Nanobody variants against an Ig-like domain of IgLON5

A tyrosine on a beta strand was the one aromatic residue in this site on the Ig-like C2-type domain of human IgLON family member 5 (IgLON5). Around it lay mostly polar strand residues and a loop carrying two aspartates, an arginine and a leucine. All structures and binding changes described here came from a computational model of the interface, and none was measured.

Target sequence: PTITDVTSARTALGRAALLRCEAMAVPPADFQWYKDDRLLSSGTAEGLKVQTERTRSMLLFANVSARHYGNYTCRAANRLGASSASMRLL

Starting nanobody: ELQLVESGGGLVQAGGSLTVSCAASGFTIIDYFMGWSRQAPGKERELVAYIDHDGNTKYEDTVKGRFTISRDNAKNTLYLQMNSLKPEDTAMYYCARVSPFTLRPTYWGQGTQVTVSG

The predicted pose of the binder on its target:
């Protein structure tokens, strides 16, 4: 897979934010999100939600807190390989 | 607080088997790529095996078929089963957290010595 675009965000405490990752892959990629090296589990209760479509995945923050700021990495993978790209929430 | 503690090293004869263990604390190993590196005298540290979030494993060619990495998520413990040991396998073995992006260790313990005689 090839990551084609990522979106960083600058967001004040208490506001909503979105990080986006877009990839081209055949077959379509599975997406995983990391904060630093830690896998962010689907359904994480830490005030974030993963929403994945065929060619993109989004990390959604309903109410940004100080612990949410930092570096995030999107990994797009299928049986033929993997690619990753980093972005930030500031 | 974050800690990796290796154990189970020792002296073993060529052709023998040994299992080394790594107890992790301060983090949950299933959230990370985990692996084993080794450093032989006078050589650079090399990653010999790792296991990803889904349990898929990868091995260096020199150990493939002889070494098996595994984990026990309930005990938060990583293992390396080493069979058909050779004198060339003599090294300090380090449990490591591995970057899923660079596939290189980012944190490791004190190590446990494995010495293969014969």
């Amino acid at each position: 897979p090839t990551i084609t675009d990522v979106t960083s965000a600058r967001t004040a405490l208490g506001r909503a934010a979105l990080l986006r990752c877009e990839a081209m892959a055949v077959p379509p990629a599975d997406f995983q999100w990391y904060k630093d090296d830690r896998l962010l589990s689907s359904g994480t209760a830490e005030g974030l939600k993963v929403q994945t479509e065929r060619t993109r995945s989004m990390l959604l923050f309903a109410n940004v807190s100080a612990r949410h700021y930092g570096n995030y990495t999107c990994r797009a993978a299928n049986r033929l390989g993997a690619s990753s790209a980093s972005m930030r929430l500031l | 607080e974050l800690q990796l503690v290796e154990s189970g090293g020792g002296l073993v004869q060529a052709g023998g088997s040994l299992t080394v263990s790594c107890a992790a604390s301060g983090f949950t190993i299933i959230d990370y790529f985990m692996g084993w590196s080794r450093q032989a005298p006078g050589k650079e540290r090399e990653l010999v095996a790792y296991i990803d979030h889904d349990g898929n494993t990868k091995y260096e060619d020199t150990v493939k078929g002889r070494f098996t990495i595994s984990r026990d998520n309930a005990k938060n413990t990583l293992y390396l089963q080493m069979n058909s040991l050779k004198p060339e396998d003599t090294a300090m073995y380090y449990c490591a957290r591995v970057s899923p992006f660079t596939l290189r260790p980012t944190y490791w313990g004190q190590g446990t010595q494995v010495t293969v005689s014969g």

Residues were numbered sequentially along each chain, without an antibody scheme. In the starting model, the binder's His53 in CDR2 hydrogen bonded to that target tyrosine, Tyr34, and lay against both it and Leu39. From CDR3, Pro100 rested on target Tyr34 and Asp37, and Phe101 on Tyr34, Thr73 and Ser84. From CDR1, Asp31 made a backbone-to-backbone hydrogen bond with target Leu39, while Tyr32 lay along Asp37 and Arg38. This nanobody was the first running best.

Swapping in Y32K and H53M was predicted to leave the nanobody a far weaker binder. Its Tyr32 had covered target Asp37 and Arg38, and its His53 had hydrogen bonded to Tyr34. Lysine would bring a positive charge near the arginine, and methionine is a poor hydrogen-bond partner, so either could have been responsible. The design had no reliable pose from which to read new contacts, and it was set aside.

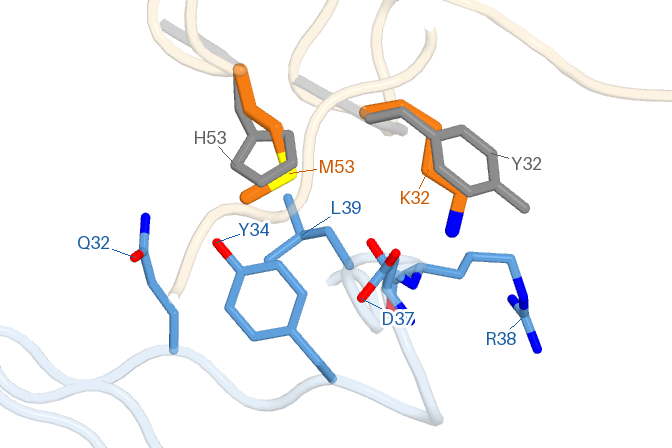
Y32K and H53M laid onto the earlier pose, with old side chains gray, new ones orange, and target Gln32, Tyr34, Asp37, Arg38 and Leu39 blue. Only one of the repeated predictions is pictured each time, with dashes for its possible hydrogen bonds; some don't hold up in repeat predictions, and the text doesn't count them.

Against the running best, F33V with D54L came out about equal in computed binding. Binder Phe33 had only grazed target Tyr34, and valine made no lasting contact. At binder position 54, leucine brushed target Gln32 as lightly as aspartate had. Both positions seemed peripheral in this pose, and neither substitution was kept.

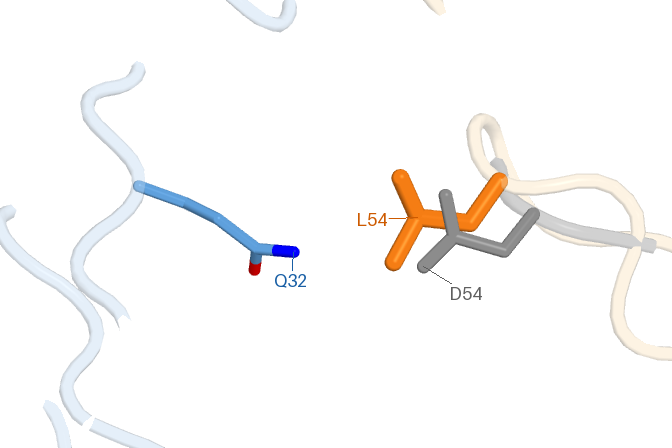
D54L beside target Gln32.

The complex bearing Y32S and F101M was modelled as far looser than that of the running best, and the binder could not be placed with confidence. Serine was probably too short to cover target Asp37 and Arg38, while methionine lacked the flat ring that had met Tyr34, Thr73 and Ser84. With two aromatic residues removed together, the cost of each was unknown.

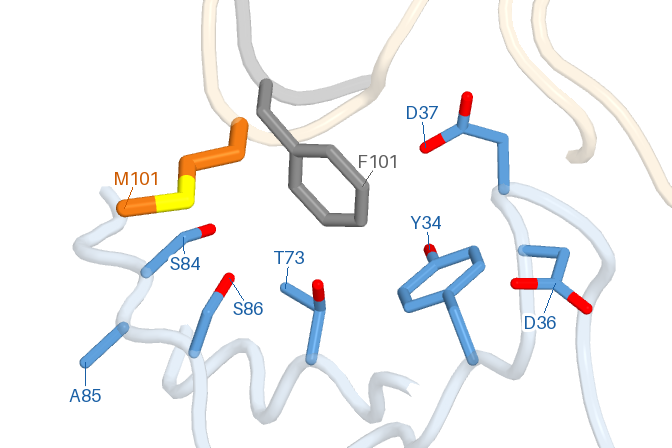
F101M among target Tyr34, Thr73, Ser84 and their neighbours.

Introducing H53Y and F101H gave a weaker predicted binder, again with no dependable pose. Tyrosine may have been too long for the place that binder His53 occupied against target Tyr34 and Leu39. Histidine kept a ring at binder position 101, but a smaller and more polar one, perhaps less suited to the surface around target Thr73. The running best stood.

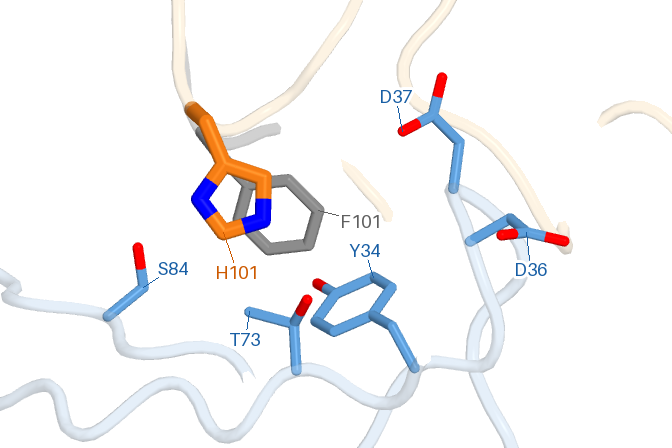
F101H laid onto the earlier pose, near target Tyr34, Thr73 and Ser84.

For D31I with F101Y, computed binding was far worse than for the running best. Binder Asp31 had held target Leu39 through its backbone, a bond that isoleucine could in principle also make. Tyrosine added a hydroxyl to the binder ring that sat against target Tyr34, Thr73 and Ser84, where it may have lacked room or a partner. The pose was too uncertain to check either idea.

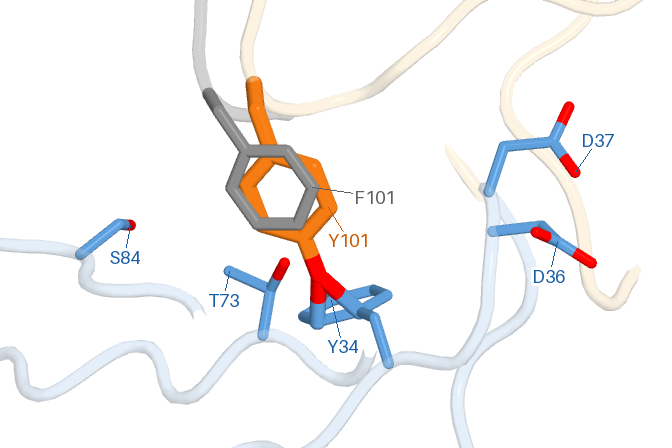
F101Y with target Tyr34, Asp36, Asp37, Thr73 and Ser84.

With Y32I and P100V, the complex was expected to be far looser, and no trustworthy arrangement emerged. Both original binder residues had touched target Asp37, with Tyr32 also reaching Arg38 and Pro100 reaching Tyr34. Isoleucine removed a broad aromatic face, and valine released the constraint that proline puts on the backbone. This design alone could not separate those effects.

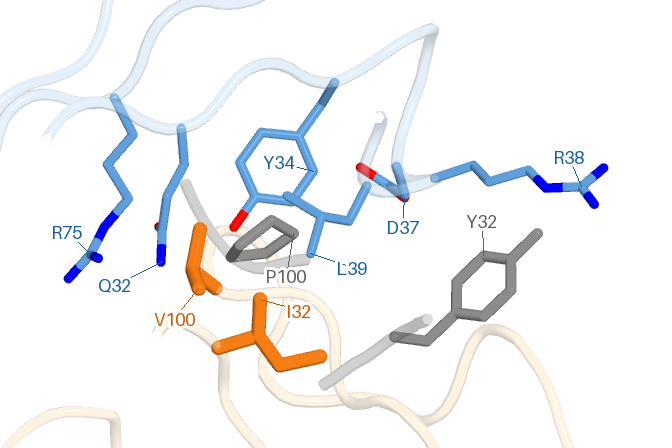
Y32I and P100V near target Tyr34, Asp37, Arg38 and Arg75.

Putting in Y32D and F33L left a far weaker binder in the prediction, with no settled pose. Aspartate would place a negative charge beside target Asp37 while giving up the tyrosine's packing. Binder Phe33 had scarcely reached target Tyr34 and had accepted valine earlier, so Y32D seemed the likelier cause.

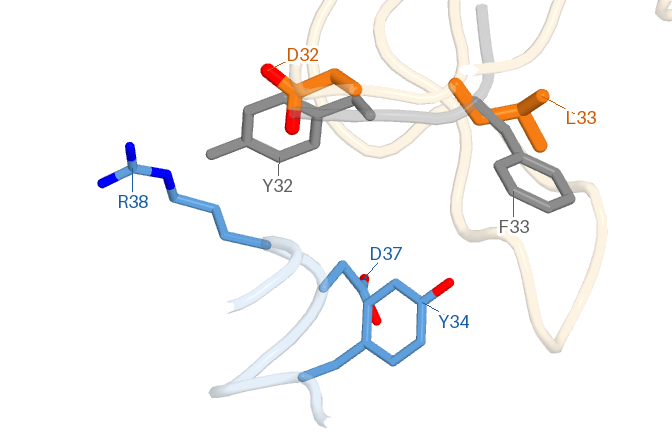
Y32D and F33L beside target Tyr34, Asp37 and Arg38.

Compared with the running best, still the starting nanobody, D31S with Y32R was predicted to bind worse. Arginine at binder position 32 might have paired with target Asp37, but it would also have faced the like charge of Arg38. The model offered no firm placement, so it was unclear whether binder Ser31 kept the backbone bond to target Leu39.

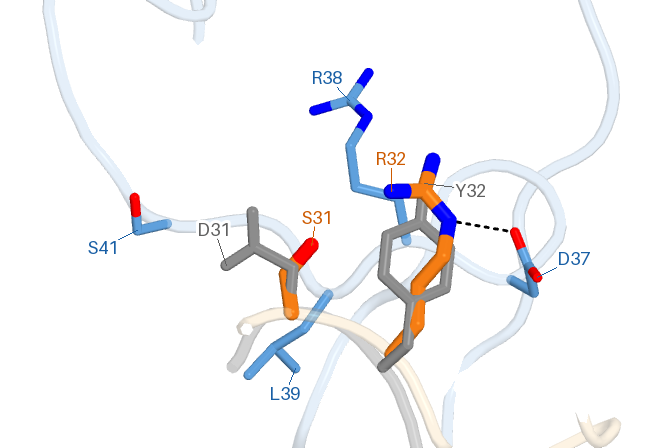
D31S and Y32R with target Asp37, Arg38, Leu39 and Ser41.

The complex carrying P100V and L101 in place of phenylalanine (F101L) was predicted to be far tighter, and this design became the running best. Where binder Pro100 had rested on target Tyr34 and Asp37, Val100 packed against Tyr34, Thr73 and Arg75 and made backbone hydrogen bonds to Asp37 and Ser84. Binder Leu101 lay on target Ser84 and Ala85, away from Tyr34, and binder Phe33 now settled against Tyr34 and Arg75.

Unlike proline, valine has a backbone NH to donate, and the smaller leucine may have let CDR3 seat more closely. Neither substitution could be credited alone. P100V had also been present in the earlier loss with Y32I, which suggested that any benefit depended on the residues around it.

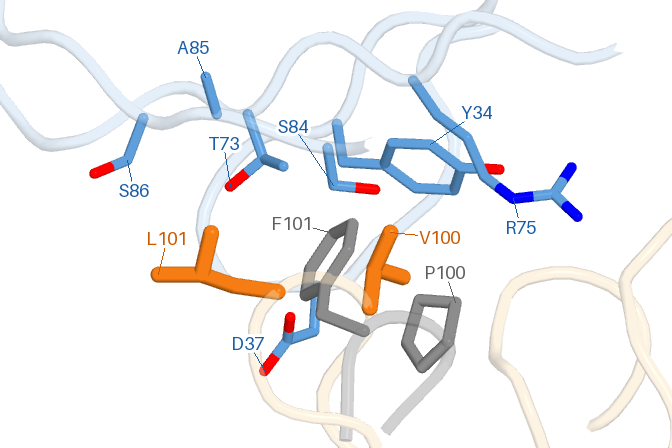
P100V and F101L among target Tyr34, Asp37, Thr73, Arg75, Ser84 and Ala85.

Adding Y32K and D54L to this new running best made a far weaker predicted binder that could not be reliably positioned. Binder Asp54 had no persistent target contact to lose, and leucine had been tolerated there in the starting background. The loss therefore pointed to binder Tyr32, whose ring apparently suited target Asp37 and Arg38 better than a flexible, charged chain did.

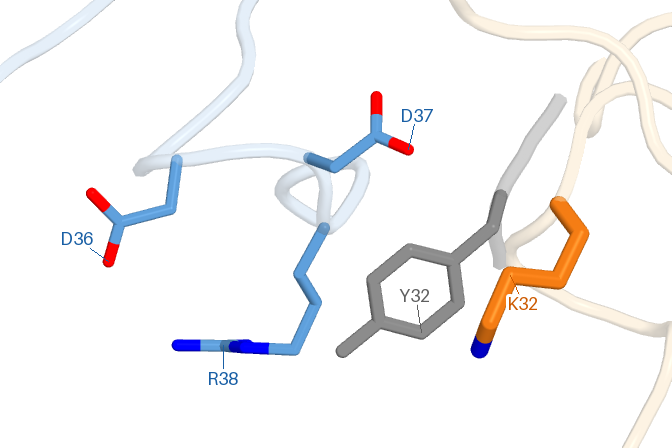
Y32K next to target Asp36, Asp37 and Arg38.

D52E with S99N fell below the running best in computed binding. Glutamate preserved the salt bridge that binder Asp52 made with target Arg75. Binder Asn99 packed against and hydrogen bonded to target Asp37, which serine had only skimmed, but binder Val100 lost its backbone bond to target Ser84. One or both longer side chains may have nudged CDR3 out of position, and the pair was dropped.

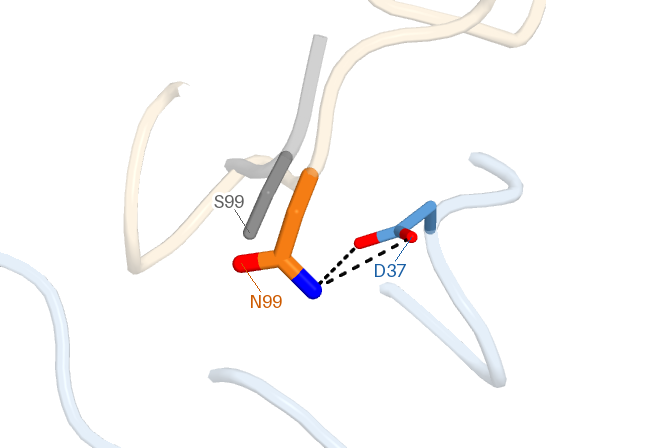
S99N beside target Asp37.

The complex formed with D31K and H53T was modelled as far tighter, and both substitutions were carried forward in a new running best. Binder Asp31 had by then formed a salt bridge with target Arg38. Lysine gave that up, kept the packing on Arg38 and the backbone bond to Leu39, and added a hydrogen bond to target Ser41. Binder Thr53 did what histidine had done, hydrogen bonding to target Tyr34 and lying against Tyr34 and Leu39. The gain could have come from lysine's reach, threonine's compact fit, or both.

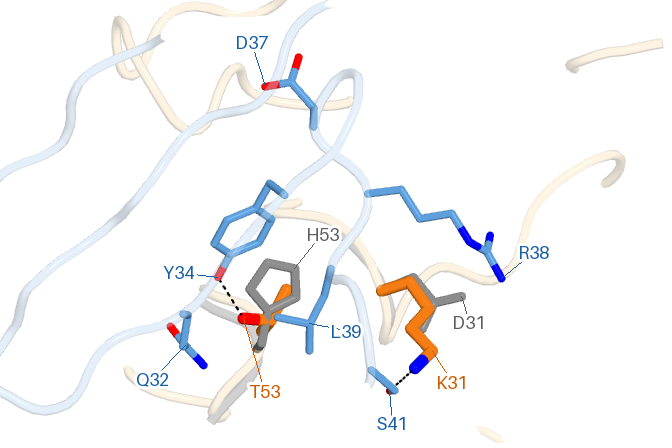
D31K and H53T with target Tyr34, Arg38, Leu39 and Ser41.

Swapping in K31D and F33Y was predicted to weaken binding. Aspartate recovered the salt bridge with target Arg38 and lost the bond to Ser41. Binder Tyr33 stayed on target Tyr34 but hydrogen bonded to Arg75 instead of packing against it, and binder Asp52 gained a salt bridge to that arginine. These polar pairings may not have repaid the cost of shedding water. The result was consistent with a useful Lys31, though it did not isolate one, and the running best was unchanged.

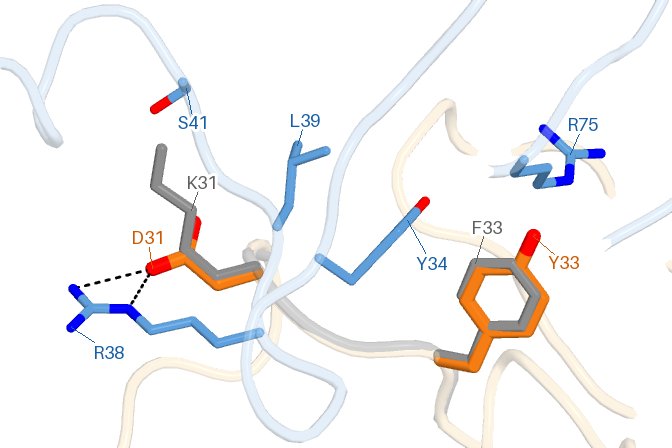
K31D and F33Y near target Tyr34, Arg38, Ser41 and Arg75.

Set against the running best, Y32A with F33S was far worse in modelled binding and yielded no credible pose. The binder's two rings had between them covered target Asp37, Arg38, Tyr34 and Arg75. Alanine and serine were probably too small to replace that surface, and Phe33 now had more contact to lose than in the starting nanobody.

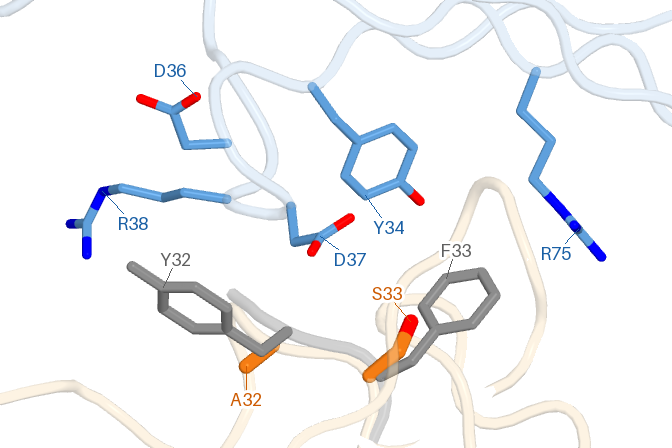
Y32A and F33S laid onto the earlier pose, with target Tyr34, Asp37, Arg38 and Arg75.

The complex with S99Y and L101N was expected to be far looser than that of the running best. Binder Tyr99 spread over target Asp36 and Asp37, and salt bridges formed from binder Asp52 to target Arg75 and from binder Arg97 to target Asp37. However, the binder's Asn101 traded leucine's packing on Thr73, Ser84 and Ala85 for a hydrogen bond to Ser86, and its Val100 lost the backbone bond to Asp37. The seating of CDR3 appeared to matter more than the added contacts.

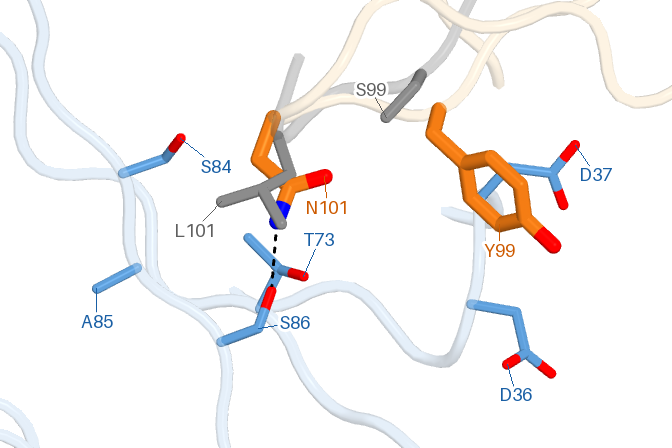
S99Y and L101N among target Asp36, Asp37, Thr73, Ser84, Ala85 and Ser86.

Bringing in Y32E and L101K produced a far weaker predicted binder whose placement was unresolved, and neither was kept. Glutamate would sit near the like charge of target Asp37, and lysine would put a charge where leucine had covered target Thr73, Ser84 and Ala85. Either mismatch could have explained the loss.

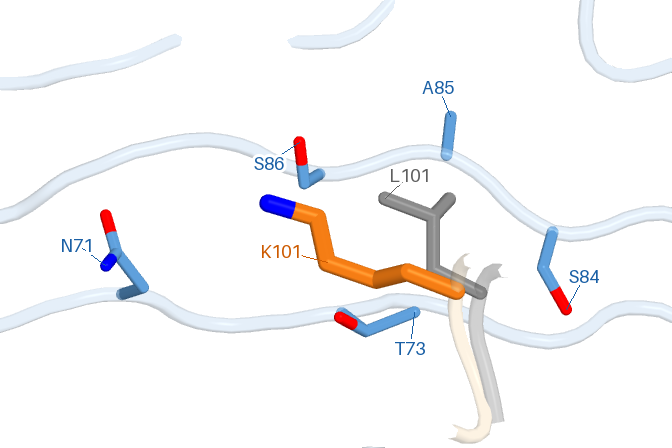
L101K laid onto the earlier pose, near target Asn71, Thr73, Ser84, Ala85 and Ser86.

The best design overall carried D31K, H53T, P100V and F101L. It was predicted to bind far better than the starting nanobody, and its interface was modelled with confidence.

Final sequence: ELQLVESGGGLVQAGGSLTVSCAASGFTIIKYFMGWSRQAPGKERELVAYIDTDGNTKYEDTVKGRFTISRDNAKNTLYLQMNSLKPEDTAMYYCARVSVLTLRPTYWGQGTQVTVSG

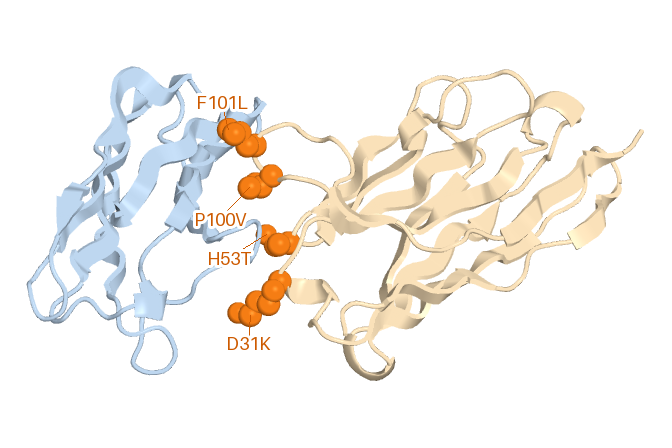
The whole final complex, with the target pale blue, the binder pale orange, and the side chains that differ from the start as orange spheres.

The predictions favored a binder that surrounded target Tyr34 with Phe33, Thr53 and Val100: a plain aromatic ring, a compact hydrogen-bonding residue, and a small branched hydrophobe whose backbone could bond to target Asp37 and Ser84. Beside them, they favored leucine at binder position 101 to cover target Thr73, Ser84 and Ala85. Along the target loop, they favored binder Tyr32 across Asp37 and Arg38, and binder Lys31 holding the backbone of Leu39 while reaching Ser41. Binder Asp54 hydrogen bonded to target Gln32 in the final model, though its value was not established.

The clearest thing to avoid was replacing binder Tyr32, since every design that did so lost predicted binding, although always alongside a second substitution. The predictions also went against designs with a polar or charged residue at binder position 101 or a larger residue in place of Ser99. Extra salt bridges and side-chain hydrogen bonds were not favored when they came at the expense of close packing or the backbone bonds of CDR3.